The binder covers a surface of its target, an OmpR/PhoB-type domain-containing protein from Sphingomonas, made up of a strand near the C-terminus, the loops around it and part of a nearby helix. All structures and binding effects described here come from computation, not from laboratory measurement.

Target sequence: MHIATPFTRIEIPRLAVLRRGALTVDFEPLQLWLGRAPLRLSPLEAALMLLLVRRGRATWAEVDQVLRDGASSASIRDVIVYRIRGKFRAVGGADPIETVRGWGLKLRVPPDERDSTSLWIGDRRPFR

Starting binder, 69 residues: SYEDLERFLAVIKQDPETYAKLRDMGAELNLQKSGTIKVYIDGQVIATGPKDENQALLAQIKRWFEENQ

Predicted complex (target, then binder):
């Protein structure tokens, strides 16, 4: 049976794909991938990873903004990072995050050969 | 940064016909570390230029559709 995706004919005018090495971010629905393996991140975990993929690094103030507002503590940050690391490990990935004490977080995922960034425009997802 | 690509995308959207053609074919907006944007369709570079010359990039895309194929 051929499976058609009825969602592709409607109001999603583009698929945005952010890329950093083997790590990719699809939007609508938000889904991160390491190579071909989906990362089953919670909404907060995905939001933090998206921040890091977009900027490469984030201060604790920027992290707290993503984790919904300065109410977060060092322990909540640590829990979220711990869970992300576990989920990368579960799909065979290396630790994606460097903790910079006193400053924030950096994305550890190696750049691709050209250290480039891409945005996809199209009604269909890029081939995976 | 991704903000540079989003800014270029906003410029492309100001020309809805060109935007629709890019969506139909599938296009990649690639930003190199050097600050150069390359636009790909099916692996072919159809426009290239500095990230701060978005109108010139758009003009290249429009010319490619007019003259290619």
């Amino acid at each position: 049976m051929h499976i058609a995706t009825p969602f592709t004919r409607i109001e999603i005018p583009r698929l945005a794909v952010l890329r950093r090495g083997a790590l990719t971010v699809d939007f609508e629905p938000l889904q991160l991938w390491l190579g071909r393996a989906p990362l089953r991140l919670s909404p907060l975990e995905a939001a933090l990873m998206l921040l890091l993929v977009r900027r490469g690094r984030a201060t604790w103030a920027e992290v707290d903004q993503v984790l919904r507002d300065g109410a977060s503590s060092a322990s909540i940050r640590d829990v979220i990072v711990y869970r992300i690391r576990g989920k990368f490990r579960a799909v065979g990935g290396a630790d994606p995050i460097e903790t910079v004490r006193g400053w924030g977080l950096k994305l550890r995922v190696p750049p691709d050969e050209r250290d480039s960034t891409s945005l996809w425009i199209g009604d269909r997802r890029p081939f995976r | 940064s991704y903000e540079d690509l989003e800014r270029f995308l906003a410029v492309i959207k100001q020309d809805p016909e060109t935007y629709a053609k890019l969506r139909d074919m599938g296009a990649e907006l690639n930003l190199q570390k050097s600050g150069t944007i390359k636009v790909y369709i099916d692996g072919q570079v159809i426009a290239t230029g500095p990230k701060d010359e978005n109108q010139a990039l758009l003009a290249q895309i429009k010319r490619w559709f007019e003259e290619n194929q």

At the start, the binder's first strand (A27 to L31) pairs with the target strand S116 to I121. Binder helix 1 lies against target L18, R54 and L119, while helix 2 reaches target I121 and D123. Each round makes one or more replacements in the binder and compares the variant with the running best.

## Round 1: Y40R

Binder Y40, in strand 2, only grazes target R114. Does Y40R reduce the predicted hold on the target?

Result: No, the predicted hold is about the same, and the starting design stays. R40 finds no lasting contact, so the tyrosine probably contributes little at this stage.

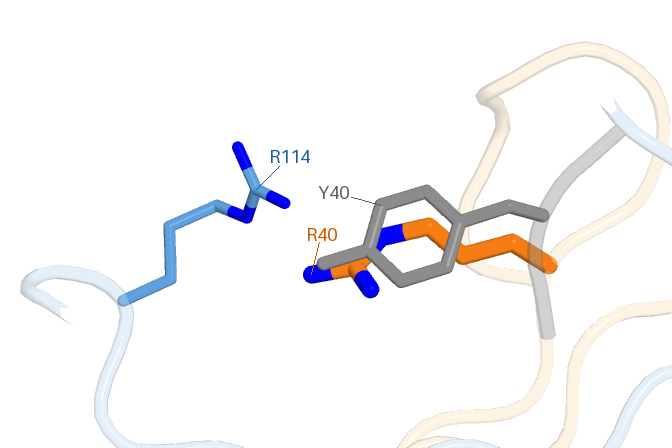
Y40R near target R114, with the old side chain gray, the new one orange and target residues blue. Each close-up shows one of several predicted models, with close polar atoms joined by dashes; the text goes by what most predictions agree on, which may be fewer bonds.

## Round 2: E6L/R23E

Binder E6 in helix 1 forms a salt bridge with target R54. Binder R23 in helix 2 forms one with target D123 and rests on I121. Is E6L/R23E enhancing, neutral or detrimental for predicted affinity?

Result: Neutral, and neither is kept. L6 skims target L119, E23 skims R14, I121 and G122, and binder L22 now meets target I121. The salt bridges seem dispensable, though the added packing may offset their loss.

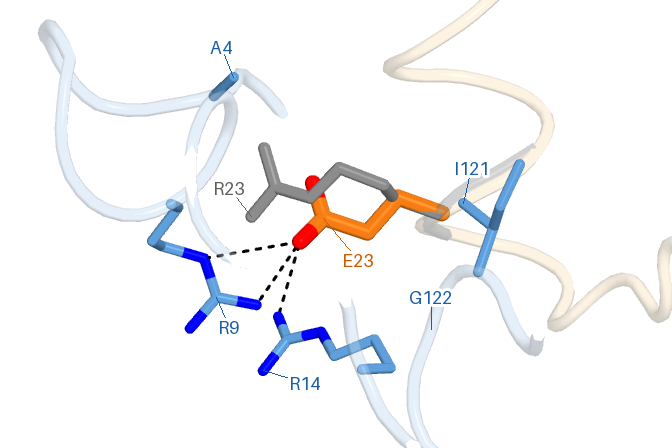
R23E near target R14, I121 and G122, with the old binder laid onto the new pose.

## Round 3: L9I/E28P

Binder L9 in helix 1 sits against target L119 and I121. Binder E28 in strand 1 forms a salt bridge with target R19, hydrogen-bonds to S118 and lies on W120. Does L9I/E28P tighten or loosen the modelled complex?

Result: It loosens the modelled complex and is dropped. The binder has no reliable placement. Proline lacks a backbone NH and fits strands poorly, making it the likelier culprit, but L9I is not tested alone.

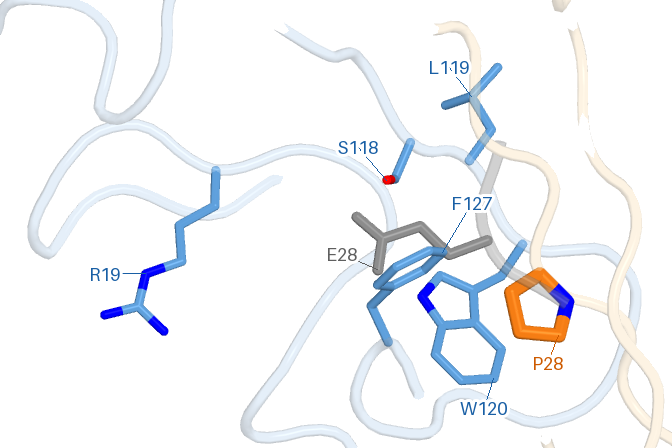
E28P beside target R19, S118 and W120.

## Round 4: R23M

Binder R23 still touches target I121 and pairs with D123. With R23M alone, how would the binder fare against the running best?

Result: Likely on par, so arginine stays. M23 gives up the salt bridge and settles against target L15, I121 and G122. As in round 2, a positive charge seems unnecessary here.

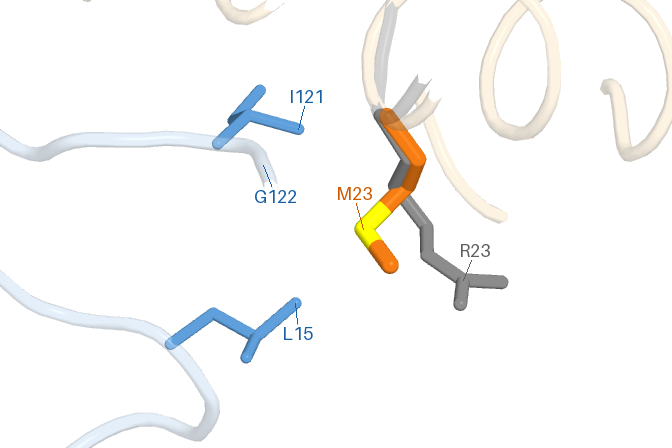
R23M with target L15, I121 and G122, the old binder laid onto the new pose.

## Round 5: K13G/E28W

Binder K13 in helix 1 has no persistent target contact, while binder E28 engages target R19, S118 and W120. Does K13G/E28W reduce the predicted hold?

Result: No, the predicted hold becomes firmer, and both replacements enter the running best. W28 spreads over target R19, S118, L119, W120 and P126, while G13 makes no lasting contact. Binder Y19 gains a hydrogen bond to the backbone of target E11, binder L22 meets target I121, and binder L5 leaves target L119. The broad indole ring plausibly buries more surface than glutamate, although the two replacements cannot be credited separately.

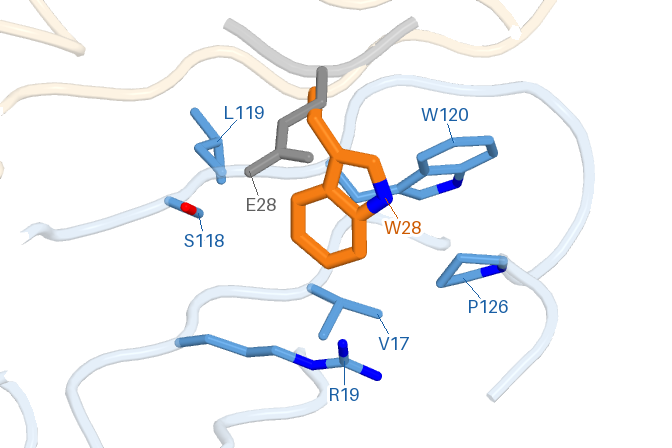
E28W among target R19, S118, W120 and P126.

## Round 6: R23F

Binder R23 now lies against target P13 and G122, and its backbone hydrogen-bonds to that of D123. How would you classify R23F for predicted affinity: enhancing, neutral or detrimental?

Result: Neutral, and it is not kept. F23 preserves those contacts and also leans on target D123. Binder L29 loses its packing on target I121, and binder K33 its backbone bond to target D115. Position 23 appears tolerant of quite different side chains.

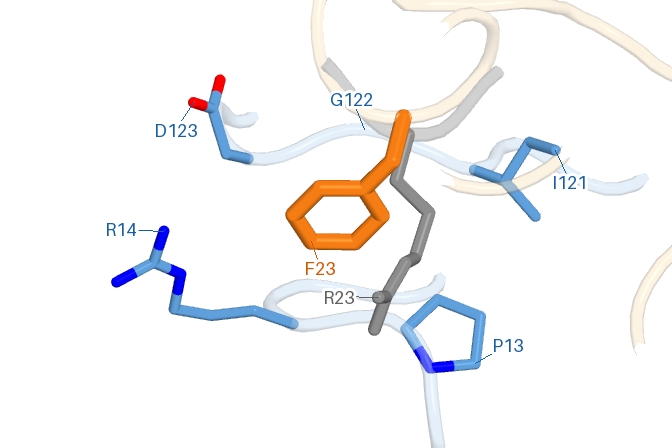
R23F beside target P13, G122 and D123.

## Round 7: L22V/D24Y/L29I

In binder helix 2, L22 rests on target I121 and D24 brushes target D123. Binder L29 pairs its backbone with target L119 and packs against L119 and I121. In the model, does L22V/D24Y/L29I tighten or loosen the complex?

Result: It loosens the modelled complex greatly and is discarded. No dependable pose emerges. Valine and isoleucine branch close to the backbone and may fit around target I121 less well than leucine, but the tyrosine could also be responsible.

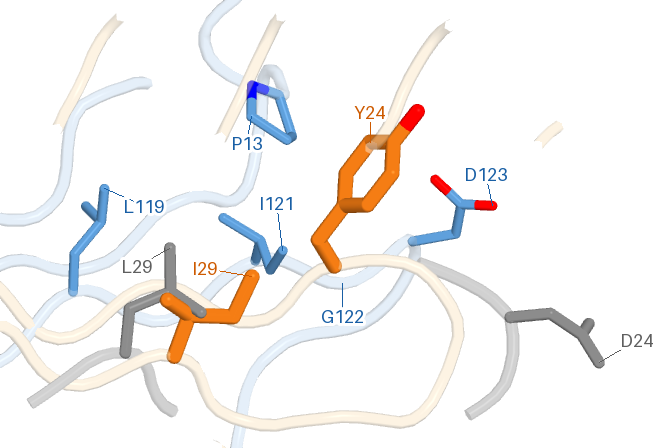
D24Y/L29I near target L119, I121 and D123, with the variant laid onto the earlier pose.

## Round 8: L29T/L31N

Binder L29 and L31 make backbone hydrogen bonds with target L119 and T117 respectively, and L29 also covers L119 and I121. Were the binder to carry L29T/L31N, how would it compare with the running best?

Result: Likely far worse, so both leucines stay. The binder's position becomes uncertain. Smaller polar side chains may deprive the paired strand of hydrophobic support, against either the target or the binder's own core.

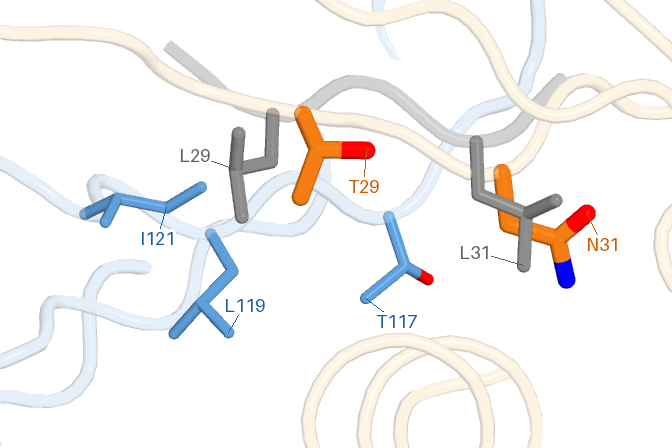
L29T/L31N beside target T117, L119 and I121.

## Round 9: L5V/A27Q

Binder L5 in helix 1 lies on target T117 and S118, and binder A27 pairs its backbone with target I121. Does L5V/A27Q weaken the predicted hold?

Result: Yes, the predicted hold is reduced, and the pair is dropped. With no trustworthy pose, the cause stays open: valine may reach less far, or glutamine may crowd the start of the strand.

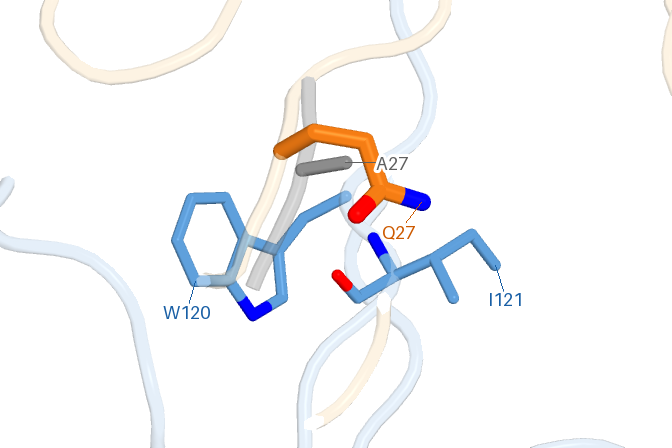
A27Q beside target W120 and I121.

## Round 10: E3F

Binder E3 in helix 1 lies against target R55 and forms a salt bridge with it. Is the predicted effect of E3F on affinity enhancing, neutral or detrimental?

Result: Enhancing, and F3 joins the running best. The ring packs against target F7. This lone replacement suggests that burying aromatic surface here is worth more than the charge pair, which competes with water.

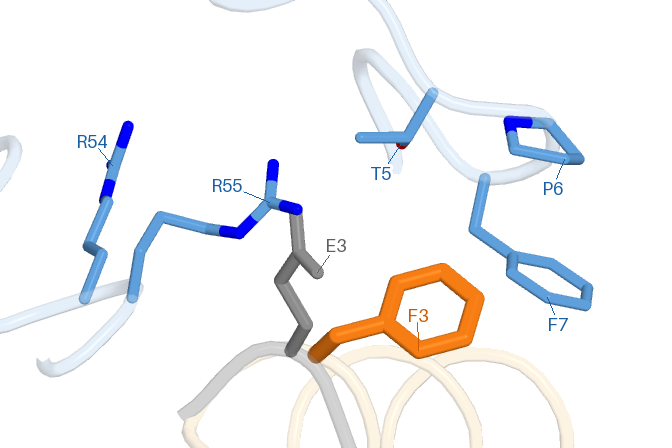
E3F near target F7, R54 and R55.

## Round 11: G13K/Q44K

Binder G13 lightly touches target I10, and Q44 in binder strand 3 has no regular target contact. Does G13K/Q44K tighten or loosen the computed complex?

Result: It loosens the computed complex and is not kept. K13 comes close to the positive target R14, while K44 stays clear. Binder Y19 loses target E11 and P13, and binder R23 loses P13 too, although Y2, L5 and R23 gain packing on the target strand. Repulsion in this pose may contribute, but Q44K is not cleared.

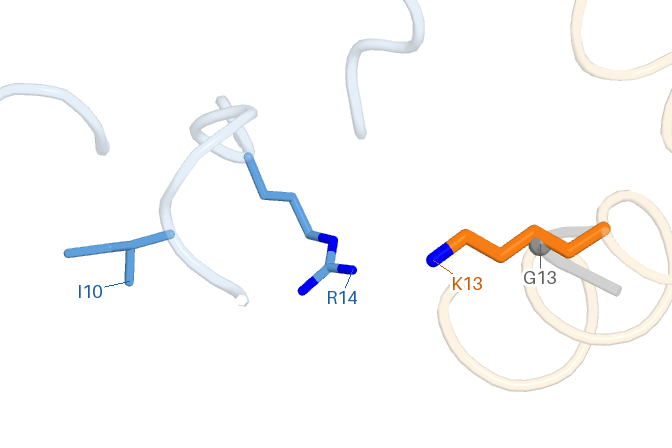
G13K near target I10 and R14.

## Round 12: G13V/L31N

Binder G13 skims target I10, and binder L31 pairs its backbone with target T117. How would a binder carrying G13V/L31N fare against the running best?

Result: Likely far worse, and the variant is discarded. Its placement is unreliable. L31N also appears in the large loss of round 8, which casts suspicion on asparagine, a poor strand former, without isolating it.

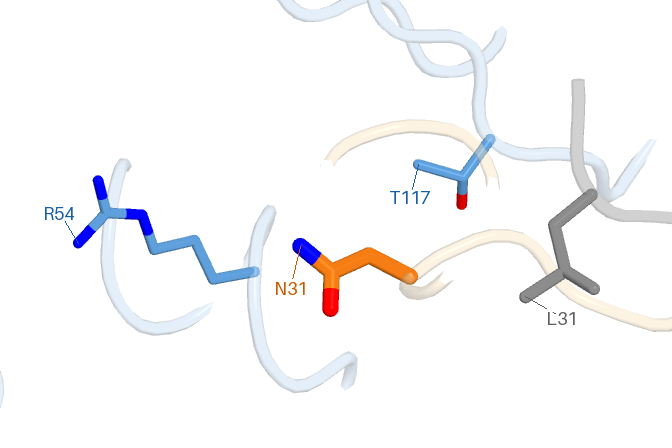
L31N near target R54 and T117, with the variant laid onto the earlier pose.

## Round 13: G26A

Binder G26, in the loop before strand 1, makes glancing contact with target W120, I121, G122 and R124. Does G26A reduce the predicted hold?

Result: Yes, the predicted hold falls sharply, so glycine stays. One added methyl group leaves no credible pose. The turn may need backbone angles that favor glycine, or there may be no room beside the target.

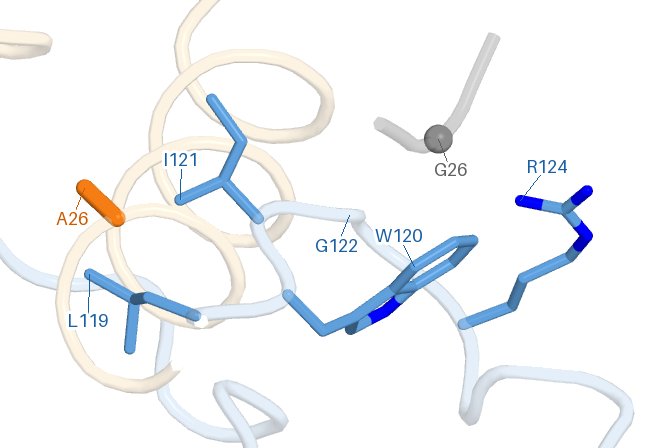
G26A near target W120, I121, G122 and R124, with the variant laid onto the earlier pose.

## Round 14: G13K/Q32T/K38R

Binder G13 brushes target I10, Q32 in strand 1 brushes target S116, and K38 in strand 2 holds no target contact. For predicted affinity, is G13K/Q32T/K38R enhancing, neutral or detrimental?

Result: Strongly detrimental, and it is dropped. K13 again approaches target R14, T32 grazes target D115 and S116, and R38 stays unengaged. Binder Y19 loses target E11 and P13, and binder L22 loses target I121, while helix 1 gains packing on target T117 and L119. The echo of round 11 points toward K13, though the contacts do not explain the larger loss.

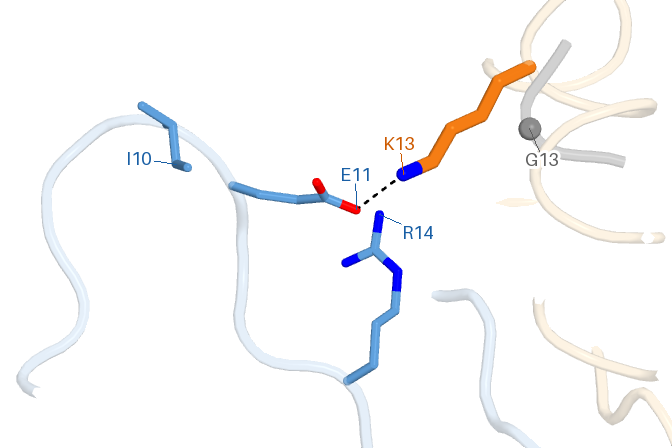
G13K near target I10, E11 and R14.

## Round 15: S1D/G13K/K38R

The binder's N-terminal S1 just reaches target R54, G13 just reaches target I10, and K38 has no stable partner. Does S1D/G13K/K38R tighten or loosen the modelled complex?

Result: Neither; the modelled complex is about as tight, and the running best stands. D1 only grazes target R54, and R38 remains free. K13 now hydrogen-bonds to the backbone of target E11, and binder A10 meets target I10, while binder Y19 and R23 lose their contacts with that loop. Lysine at 13 thus seems tolerable when it avoids target R14.

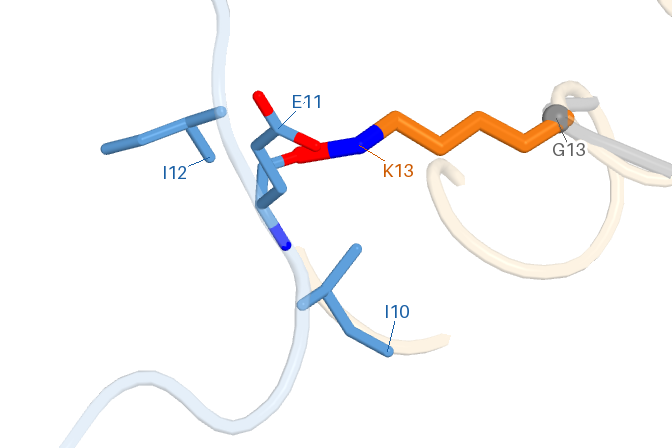
G13K beside target I10, E11 and I12.

## Round 16: L29K

Binder L29 pairs its backbone with target L119 and presses against I121. Were the binder to carry L29K, how would it compare with the running best?

Result: Likely far worse, so leucine stays. No convincing pose forms. Lysine probably places a charge in a hydrophobic junction. The losses with isoleucine and threonine, though mixed with other replacements, are consistent with a need for leucine's shape as well.

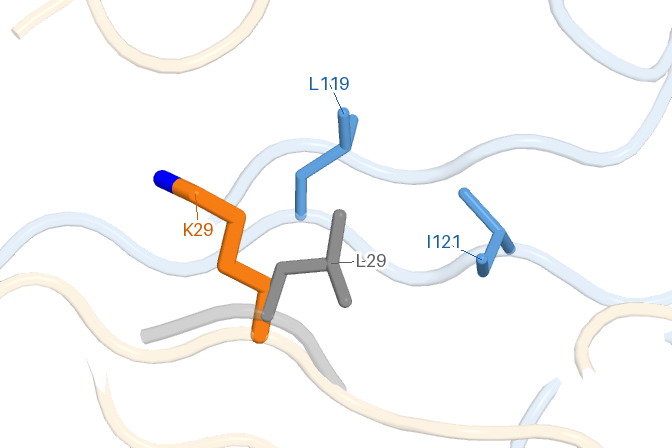
L29K beside target L119 and I121, with the variant laid onto the earlier pose.

## Round 17: Q32T/K38R/V45E

Binder Q32 skims target S116, while K38 and the strand 3 residue V45 have no lasting target contact. Does Q32T/K38R/V45E reduce the predicted hold?

Result: No, the predicted hold becomes much firmer, and all three are kept. T32 and R38 both pack against target R114, despite R38's like charge, and E45 stays off the target. Binder N30 shifts its hydrogen bond from target S116 to D115, and binder L31 adds a backbone bond with S116. Closer pairing at this end of the strand may explain the gain. Round 14 also contains Q32T/K38R, so the benefit seems to depend on G13, E45 or both.

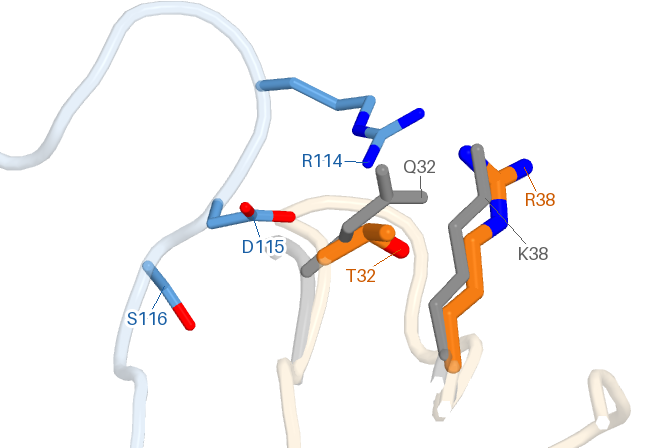
Q32T/K38R beside target R114, D115 and S116.

## What the target favors

The best design overall carries E3F/K13G/E28W/Q32T/K38R/V45E. It has a confidently modelled interface and is predicted to bind far better than the start.

Final binder: SYFDLERFLAVIGQDPETYAKLRDMGAWLNLTKSGTIRVYIDGQEIATGPKDENQALLAQIKRWFEENQ

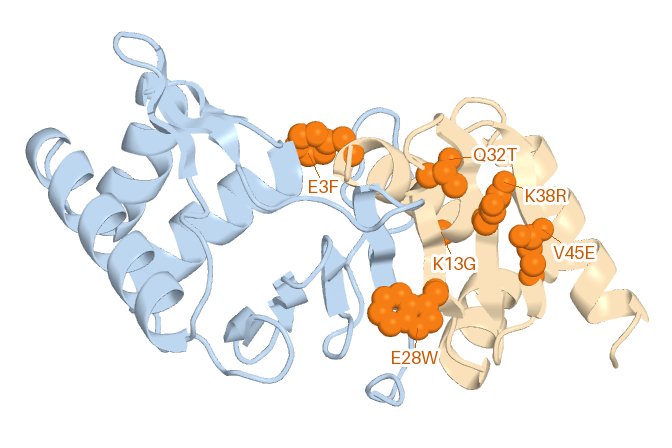
The whole final complex, with the target pale blue, the binder pale orange and side chains that differ from the start as orange spheres.

The predictions favor a binder strand that pairs with target S116 to I121, entered through glycine at 26. Leucine at 29, with L9 and L22, supplies hydrophobic cover for target L119 and I121, and leucine is also the safer choice at 31. Tryptophan at 28, introduced together with G13, suits the surface around target W120 and P126.

At the edges, binder position 3 favors phenylalanine, which meets target F7 when introduced and R55 in the final model. Binder Y2 and E6 engage target R54, and binder Y19 holds target E11 and P13. Binder T32, K33, R38 and Y40 gather around target R114, in an arrangement reached with E45 present. Binder position 23 accepts varied chemistry, and the starting salt bridges appear replaceable.

The predictions argue most clearly against alanine at binder position 26 and lysine at 29. Less certainly, they disfavor proline at 28, asparagine at 31 and a positive charge at 13 that approaches target R14.